# Side-chain replacements in a minibinder against a ComF family protein

The target was a ComF family protein from Bacteroidota, possibly a single domain of it: MIRWLQDLLLFFFPVNCLVCGKSLHNTEEVLCLGCEYRMPRTGYRDDPENPVSKLFWGRVPVECGTSLFRFEKGSSYQTLLHALKYKGNRKSGIYLGRLLGHELKTTSYSECEMIIPVPLHKKRYRERGYNQSELIGRGLSDVLGIPMATNVLVRTRQHDSQTTMGRLDRFENVSGNFSLSPRAPDISDRRILLIDDVVTTGATLETCCRVLLGSFRCKIYVATVSCA

The starting design was an 85-residue minibinder: MDLFADVDDSDPDAAEALARIARKYARKNPDAESIRKLIRDLRKRPNPSAERFVEVAELALEEGNVPRARYFLDRYLERLSDLLQ

Backbone model:
């Protein structure tokens, strides 16, 4: 199909809800209001004993952790996570970040002073052209009014342990596949909102926390769009 | 007892003022009755394009889910500000 004809067809066909397939009203984005209402939200919010917070108990000092919704196998809401990874839809990432922001607006997470997205591996960034956590952070920042910093954490290369860089890690506060950016501002005494798209075991987020806490006396809150 | 009595509806920044006042009130008064009052006062200034958000906020209150009601209230306030830009 000729590209201009494809663009014309998209103009005349309304955008559909990613979950139920119904046409979206002009007041709706990505999800219709019914699907947004019925989203299987965790409701964890500020509960320090919720399942996401517990992932970090005994491992790293996280003030509190939460997720917007629970992943359920076979749920129609799986399409939201697919849209983040496989469809390349930047709008969905920003939208989910805004929903997360509205969920957190009335919580202690809204008192955080900086949003830090988990950096994407360089190879995957080249494949996708964007970092989903940055898009989520954009939407979250828009709603909460909290600035996002993408110049704090970076992913290190796979072979760092076999190089001069690996032997210098103790001077640069490196942990696993993550390190501080050379341009990282001093975030001591700040409350930090560390974000990612999905949390499962918490291993990635834990590693990021270790890097931050190894250099700064900060307080870390964690938030993701989904949890397994 | 109108929470928004001092807002000048002819002001181009009226929507932002409503949103600011509403968010401050909801933060200080998280209980169901206070949120119900807030919604009632907001609906005195109907906004057809955003009204559905306040309707689902009321539904959440009927179900006893105050956090969800506050979530959709904030969605309403966001939409109200966007419509006036």
């Amino acid at each position: 199909m000729i590209r201009w004809l494809q663009d014309l067809l998209l103009f005349f066909f309304p955008v559909n809800c990613l979950v139920c397939g119904k046409s979206l009203h002009n007041t709706e984005e990505v999800l219709c209001l019914g699907c947004e209402y019925r989203m299987p939200r965790t409701g964890y919010r500020d509960d320090p004993e919720n399942p996401v917070s517990k992932l970090f108990w005994g491992r790293v000092p996280v003030e509190c952790g939460t997720s917007l919704f629970r992943f359920e196998k076979g749920s129609s809401y799986q399409t939201l996570l697919h849209a983040l990874k496989y469809k390349g839809n930047r709008k969905s990432g920003i939208y989910l970040g805004r929903l997360l922001g509205h969920e957190l607006k009335t919580t202690s997470y809204s008192e955080c002073e900086m949003i830090i997205p988990v950096p994407l591996h360089k190879k995957r960034y080249r494949e996708r052209g964007y970092n989903q956590s940055e898009l989520i952070g954009r939407g979250l920042s828009d709603v909460l009014g909290i600035p996002m910093a993408t110049n704090v954490l970076v992913r290190t290369r796979q072979h760092d342990s076999q190089t001069t860089m690996g032997r210098l890690d103790r001077f640069e506060n490196v942990s696993g596949n993550f390190s501080l950016s050379p341009r990282a501002p001093d975030i001591s005494d700040r409350r930090i909102l560390l974000i990612d798209d999905v949390v499962t075991t918490g291993a990635t987020l834990e590693t990021c926390c270790r890097v931050l806490l190894g250099s700064f006396r900060c307080k870390i809150y964690v938030a993701t769009v989904s949890c397994a | 007892m109108d929470l928004f009595a001092d807002v000048d509806d002819s002001d181009p920044d009226a929507a932002e003022a409503l949103a600011r006042i509403a968010r401050k009130y909801a933060r200080k008064n998280p209980d169901a009755e206070s949120i119900r009052k807030l919604i009632r006062d907001l609906r005195k200034r109907p906004n057809p394009s955003a009204e559905r958000f306040v309707e689902v906020a009321e539904l959440a209150l009927e179900e006893g889910n105050v956090p969800r009601a506050r979530y959709f209230l904030d969605r309403y306030l966001e939409r109200l500000s966007d419509l006036l830009q």

The binder sat against the target mainly through its helices 3 and 4. Helix 3 covered the target's L33 and Y37, while helix 4 ran across the target's E36 and R41 to a helix bearing R98, L99, H102, E103 and K105.

All structures and binding effects described here came from computational prediction, not from experiments. Each design was made from, and compared with, the best one so far, called the parent. Replacements always refer to binder residues.

## F53→Y

With F53→Y, the design was predicted to bind better than the starting one. In helix 3, the phenylalanine had rested against the target's L33. Tyrosine kept that contact and added a hydrogen bond to the backbone of the target's T27, in a neighboring loop. The gain probably came from adding a polar tip without giving up the ring's hydrophobic contact. This design became the parent.

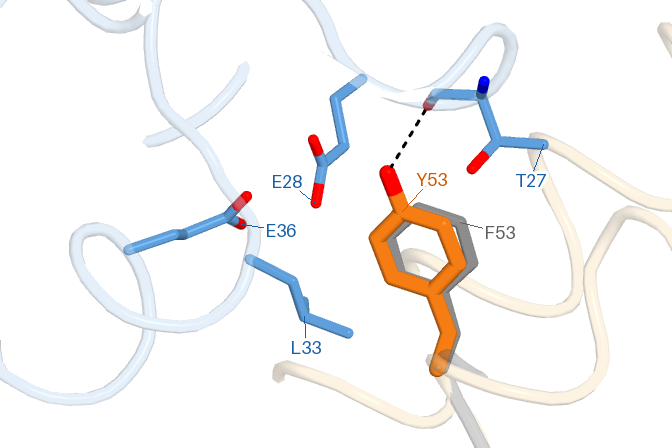
F53→Y is shown near the target's T27, E28, L33 and E36, with the old side chain gray, the new one orange and target residues blue. Only one of the repeated predictions is pictured each time, with dashes for its possible hydrogen bonds; the text follows the consensus of the predictions, so the two can differ.

## L59→M

L59→M left predicted binding about the same. Both side chains leaned from helix 3 onto the target's Y37, and the binder's R79 picked up a contact with the target's T27. Either hydrophobic residue seemed adequate beside the aromatic ring, and the parent kept its leucine.

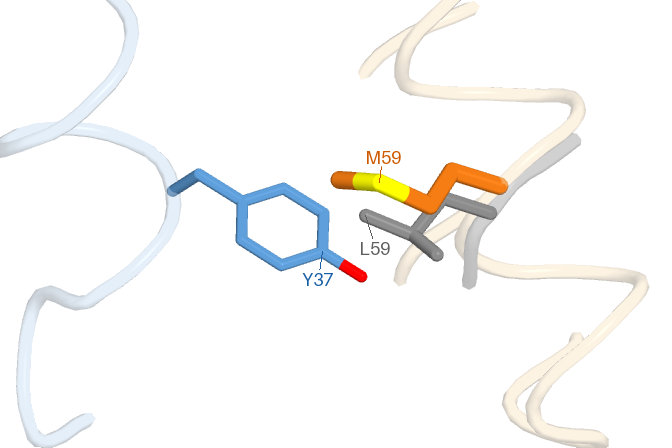
L59→M is shown beside the target's Y37.

## R68→K

The R68→K design was a better predicted binder. In the parent, this helix 4 arginine lay against the target's Y37, close to the like charge of the target's R41. Lysine still touched Y37 and hydrogen-bonded to its backbone, a bond arginine had made in the starting design but not in the parent. The binder's A60 gained a backbone hydrogen bond to Y37, E63 settled against that residue, and R79 reached the target's T27.

Lysine is also positive, but its smaller tip may have fitted here with less repulsion from R41. The replacement was carried forward.

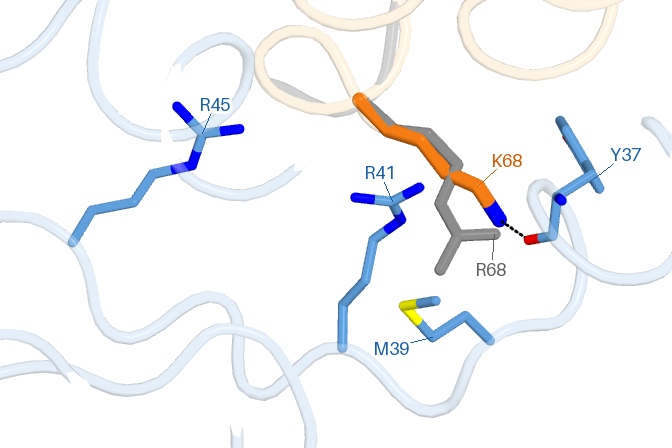
R68→K is shown with the target's Y37, M39, R41 and R45.

## Y71→T

Y71→T gave a poorer predicted binder. From helix 4, the tyrosine had hydrogen-bonded to the target's E36 and R41 and also lain against L99, H102 and E103. Threonine made only a hydrogen bond to E103, and the binder's P67 lost touch with the target's R45. Although it too has a hydroxyl, threonine was probably too short to span the surface the ring had covered. The parent was retained.

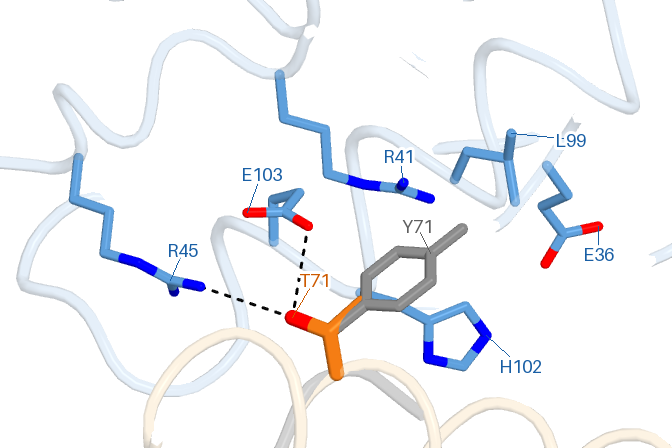
Y71→T is shown among the target's E36, R41, R45, L99, H102 and E103.

## E63→D + D74→A + R75→I

Together, E63→D + D74→A + R75→I were predicted to bind far worse. In the parent, E63 of helix 3 hydrogen-bonded to the target's Y37. On helix 4, D74 hydrogen-bonded to the target's H102 and formed a salt bridge with K105, while R75 paired with the target's E36 and touched L99 and H102.

The new design could not be placed reliably on the target, so its contacts were unknown. Shortening one acid and removing two charges may have cost too much polar pairing, but no single replacement could be blamed. None was kept.

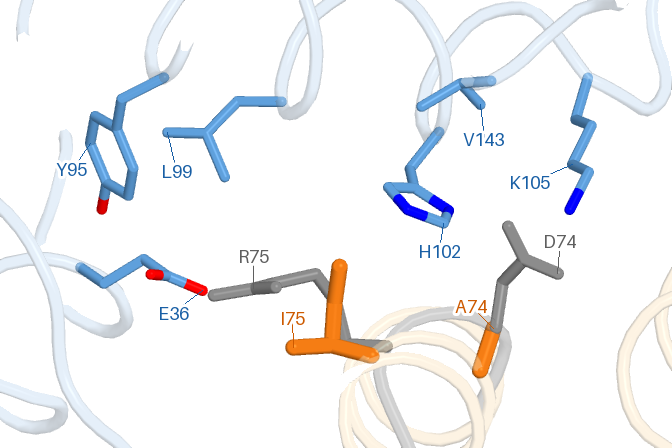
R75→I and D74→A are shown with the target's E36, Y95, L99, H102, K105 and V143.

## R52→T + K68→Y + D74→T

The design carrying R52→T + K68→Y + D74→T was a much poorer predicted binder. The parent's R52, in helix 3, had formed a salt bridge with the target's E28 and rested on L33; K68 had bonded to the target's Y37 backbone, and D74 had engaged H102 and K105. Neutral residues could not preserve either salt bridge, and tyrosine was a bulky substitute for lysine. With no trustworthy pose and three simultaneous changes, these remained only possible causes. The parent stood.

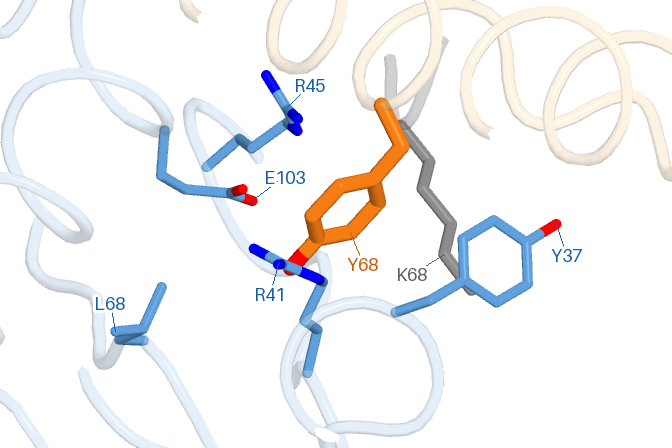
K68→Y is shown with the variant laid onto the parent's pose, near the target's Y37, R41, R45, L68 and E103.

## K68→V

On its own, K68→V was predicted to bind far worse. Valine still touched the target's Y37, but its side chain could not hydrogen-bond to the backbone there. The binder's A60 also lost its hydrogen bond to Y37, and E63 no longer lay against it. This suggested that position 68 needed reach and a hydrogen-bond donor, and that it helped seat helix 3 as well. Lysine stayed.

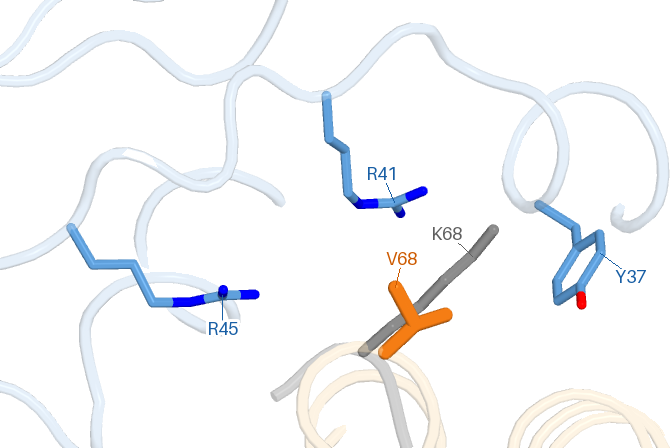
K68→V is shown beside the target's Y37, R41 and R45.

## K68→N + Y71→M + Q85→G

K68→N + Y71→M + Q85→G produced a much poorer predicted binder. Asparagine, polar but short, only grazed the target's Y37 and R41. Methionine touched the target's R41 and H102 but lacked the tyrosine's hydrogen bonds and its contacts with E36, L99 and E103. At the binder's tail, Q85 had just brushed the target's R3, and glycine made no lasting contact. The two helix 4 replacements were the likelier causes, though their shares could not be separated. The design was set aside.

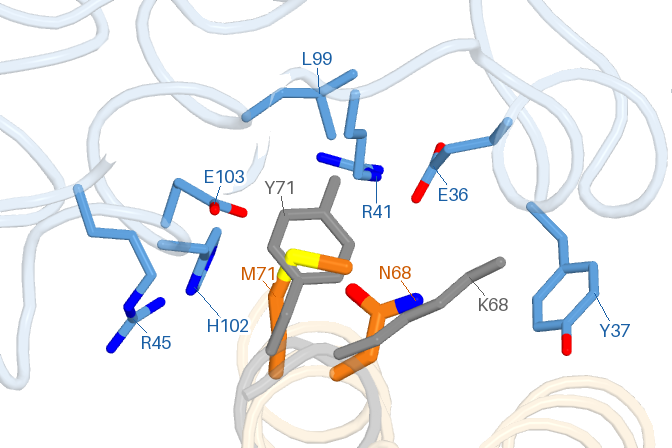
Y71→M and K68→N are shown with the target's E36, Y37, R41, R45, L99, H102 and E103.

## A5→D + A15→L + R23→Y

With A5→D + A15→L + R23→Y, the design was predicted to bind better. Position 5, in a loop, and position 15, in helix 1, made no persistent target contact before or after. Further along helix 1, R23 had sat close to the target's positive K105, and tyrosine now lay against that lysine.

Exchanging repulsion for a neutral ring, which can cover a lysine's hydrocarbon stem, was a plausible explanation. However, R23→Y was never tested alone, and the other two may have contributed through the fold. All three passed into the new parent.

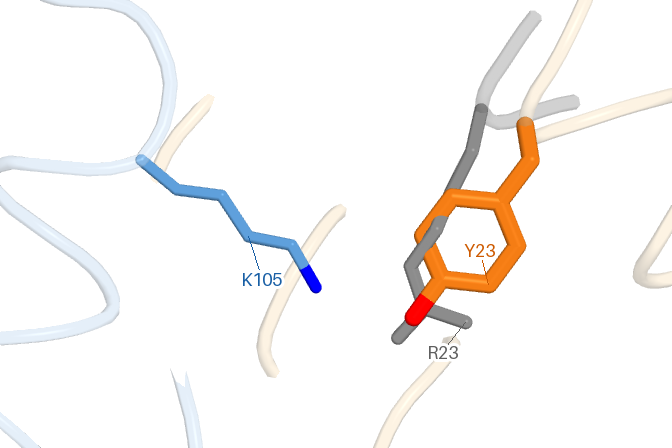
R23→Y is shown next to the target's K105.

## A57→L + Y71→R + D74→L

The combination A57→L + Y71→R + D74→L was predicted to bind far worse. A57, in helix 3, had not been in regular contact with the target, whereas Y71 had reached from the target's E36 and R41 to H102 and E103, and D74 had engaged H102 and K105. The prediction yielded no dependable arrangement of the two proteins. Losing the ring and putting a positive charge near R41 might have hurt, but the three effects could not be disentangled. The parent was unchanged.

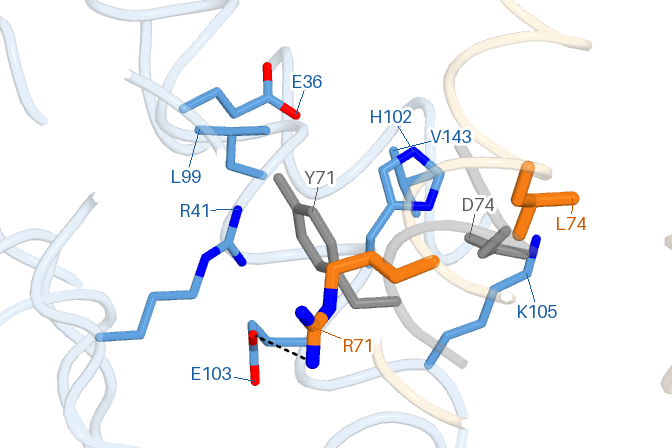
Y71→R and D74→L are shown with the target's E36, R41, L99, H102, E103, K105 and V143.

## E62→A

E62→A made little difference to predicted binding. Although it neighbored E63 in helix 3, this position had no sustained target contact as either glutamate or alanine. Its charge seemed dispensable for binding, and the replacement was not adopted.

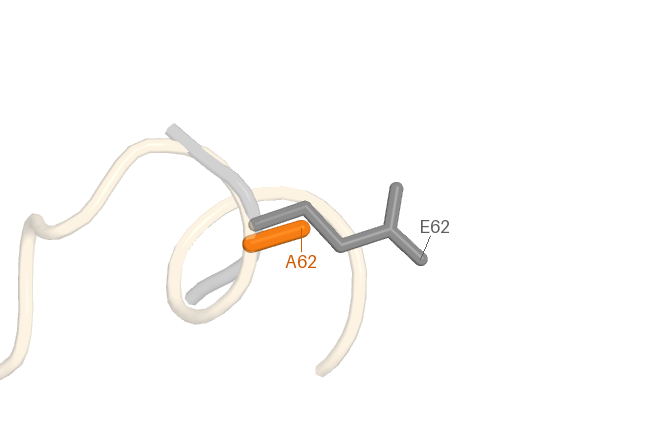
E62→A is shown with no target residue close enough to be drawn.

## D74→S

The D74→S design was a poorer predicted binder. Serine preserved the hydrogen bond and contact with the target's H102 but lost both the salt bridge and the packing against K105. The binder's A60 also stopped resting on the target's Y37. Holding H102 alone appeared insufficient, perhaps because the small side chain left K105 without a partner on helix 4. Aspartate was kept.

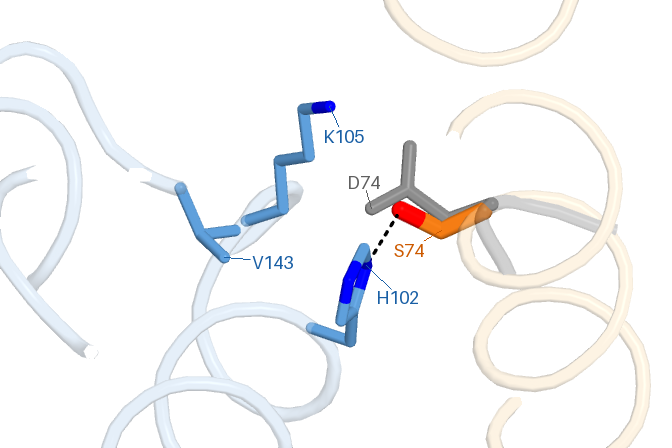
D74→S is shown near the target's H102, K105 and V143.

## E78→S

After E78→S, predicted binding was essentially unchanged. The glutamate, late in helix 4, had formed a salt bridge with the target's R98 and a hydrogen bond to H102. Serine only skimmed H102, and the binder's R79 lost contact with the target's T27. Exposed ion pairs can contribute little because water competes for both charges, which might explain the tolerance. The parent remained in place.

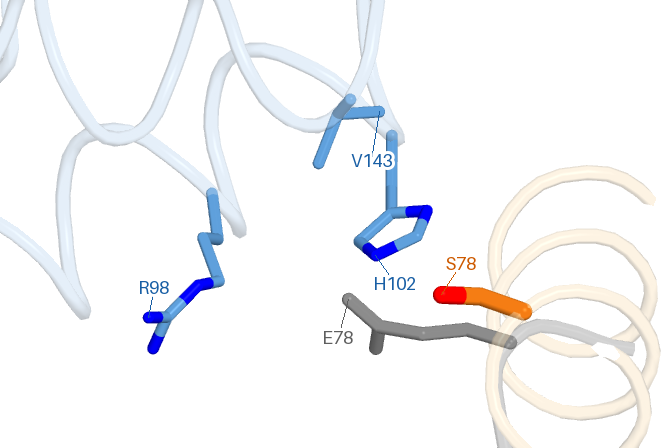
E78→S is shown with the target's R98, H102 and V143.

## L38→A

L38→A was predicted to bind worse. Neither residue at this helix 2 position stayed in touch with the target, yet contacts shifted elsewhere. The binder's D74 lost its hydrogen bond to the target's H102 and its packing on K105, and A60 no longer rested on Y37, while R79 gained a hydrogen bond to the target's T27 backbone. Direct contacts did not explain the result; leucine may have supported the fold that positioned helices 3 and 4. It was retained.

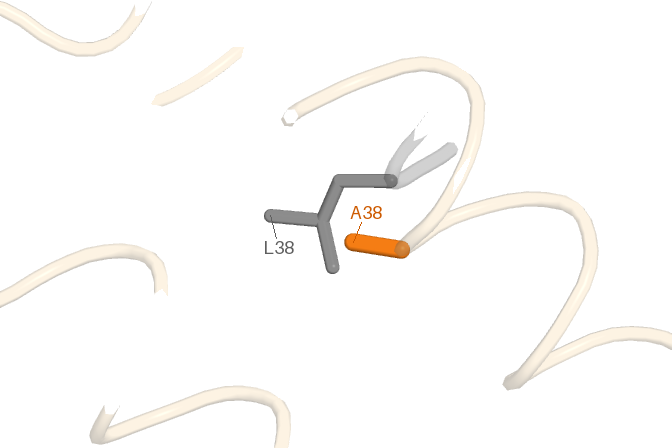
L38→A is shown with no target residue near enough to appear.

## E51→D

The E51→D design was neither a better nor a poorer predicted binder. This helix 3 replacement kept the negative charge on a shorter side chain, and neither version consistently reached the target. The parent kept its glutamate.

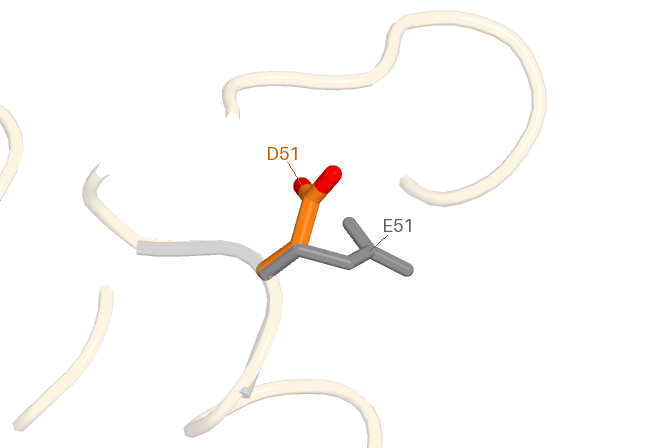
E51→D is shown without target residues, none being close enough to draw.

## P67→G + D74→V + E78→D

P67→G + D74→V + E78→D, all in helix 4, were predicted to bind about as well as the parent. Proline's packing on the target's R45 gave way to a hydrogen bond from the glycine backbone. Valine lost the polar bonds to the target's H102 and K105 but lay against both, and D78 preserved the interactions with R98 and H102.

Elsewhere, the binder's R27 reached the target's T106, R70 traded packing on T106 for a bond to its backbone, and R52 hydrogen-bonded to the target's T27. The binder's R75 and R79 lost contact with the target's L99 and T27, respectively. Gains may have offset losses, so D74→V could not be called harmless by itself. The parent was retained.

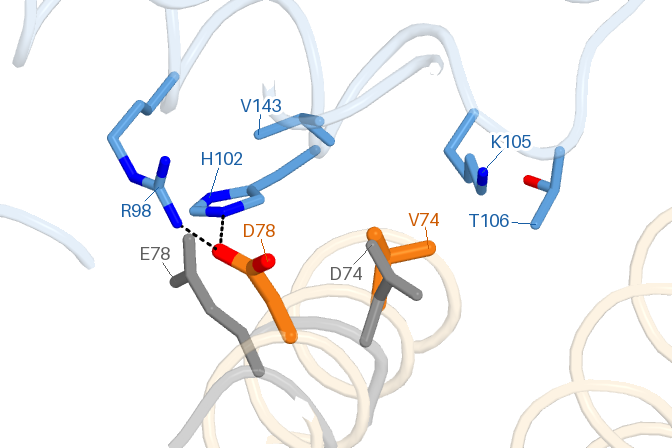
D74→V and E78→D are shown with the target's R98, H102, K105, T106 and V143.

## The final design

The best design overall carried A5→D + A15→L + R23→Y + F53→Y + R68→K. It was a far better predicted binder than the starting design, with a confidently modelled interface.

Its sequence was: MDLFDDVDDSDPDALEALARIAYKYARKNPDAESIRKLIRDLRKRPNPSAERYVEVAELALEEGNVPKARYFLDRYLERLSDLLQ

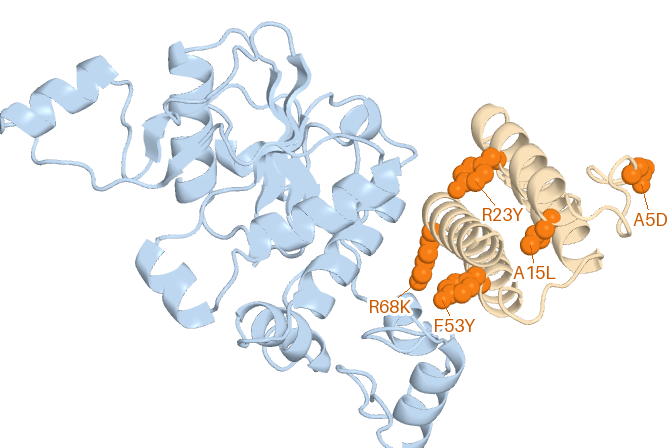
The final complex is shown with the target pale blue, the binder pale orange and side chains that differ from the start as orange spheres.

## What this target wants from a binder

The predictions favored a binder that surrounded the target's L33 and Y37 with hydrophobic side chains, at positions 56, 59 and 72, and added well-placed hydrogen bonds. Tyrosine at 53 covered L33 while reaching the T27 backbone, and lysine at 68 reached the Y37 backbone. Tyrosine at 71 linked the target's E36 and R41 to the helix bearing H102.

Near the target's K105, the predictions favored aspartate over serine at 74, although valine was tolerated alongside other replacements. A neutral ring at 23 also seemed suitable. The binder's R52, E63 and R75 made polar contacts worth preserving, though none was tested alone. Positions 51, 62 and 78 accepted the replacements tried.

The predictions argued against short side chains at 68 or 71, against trimming the binder's L38 despite its distance from the target, and, more tentatively, against arginine close to the target's R41 or K105.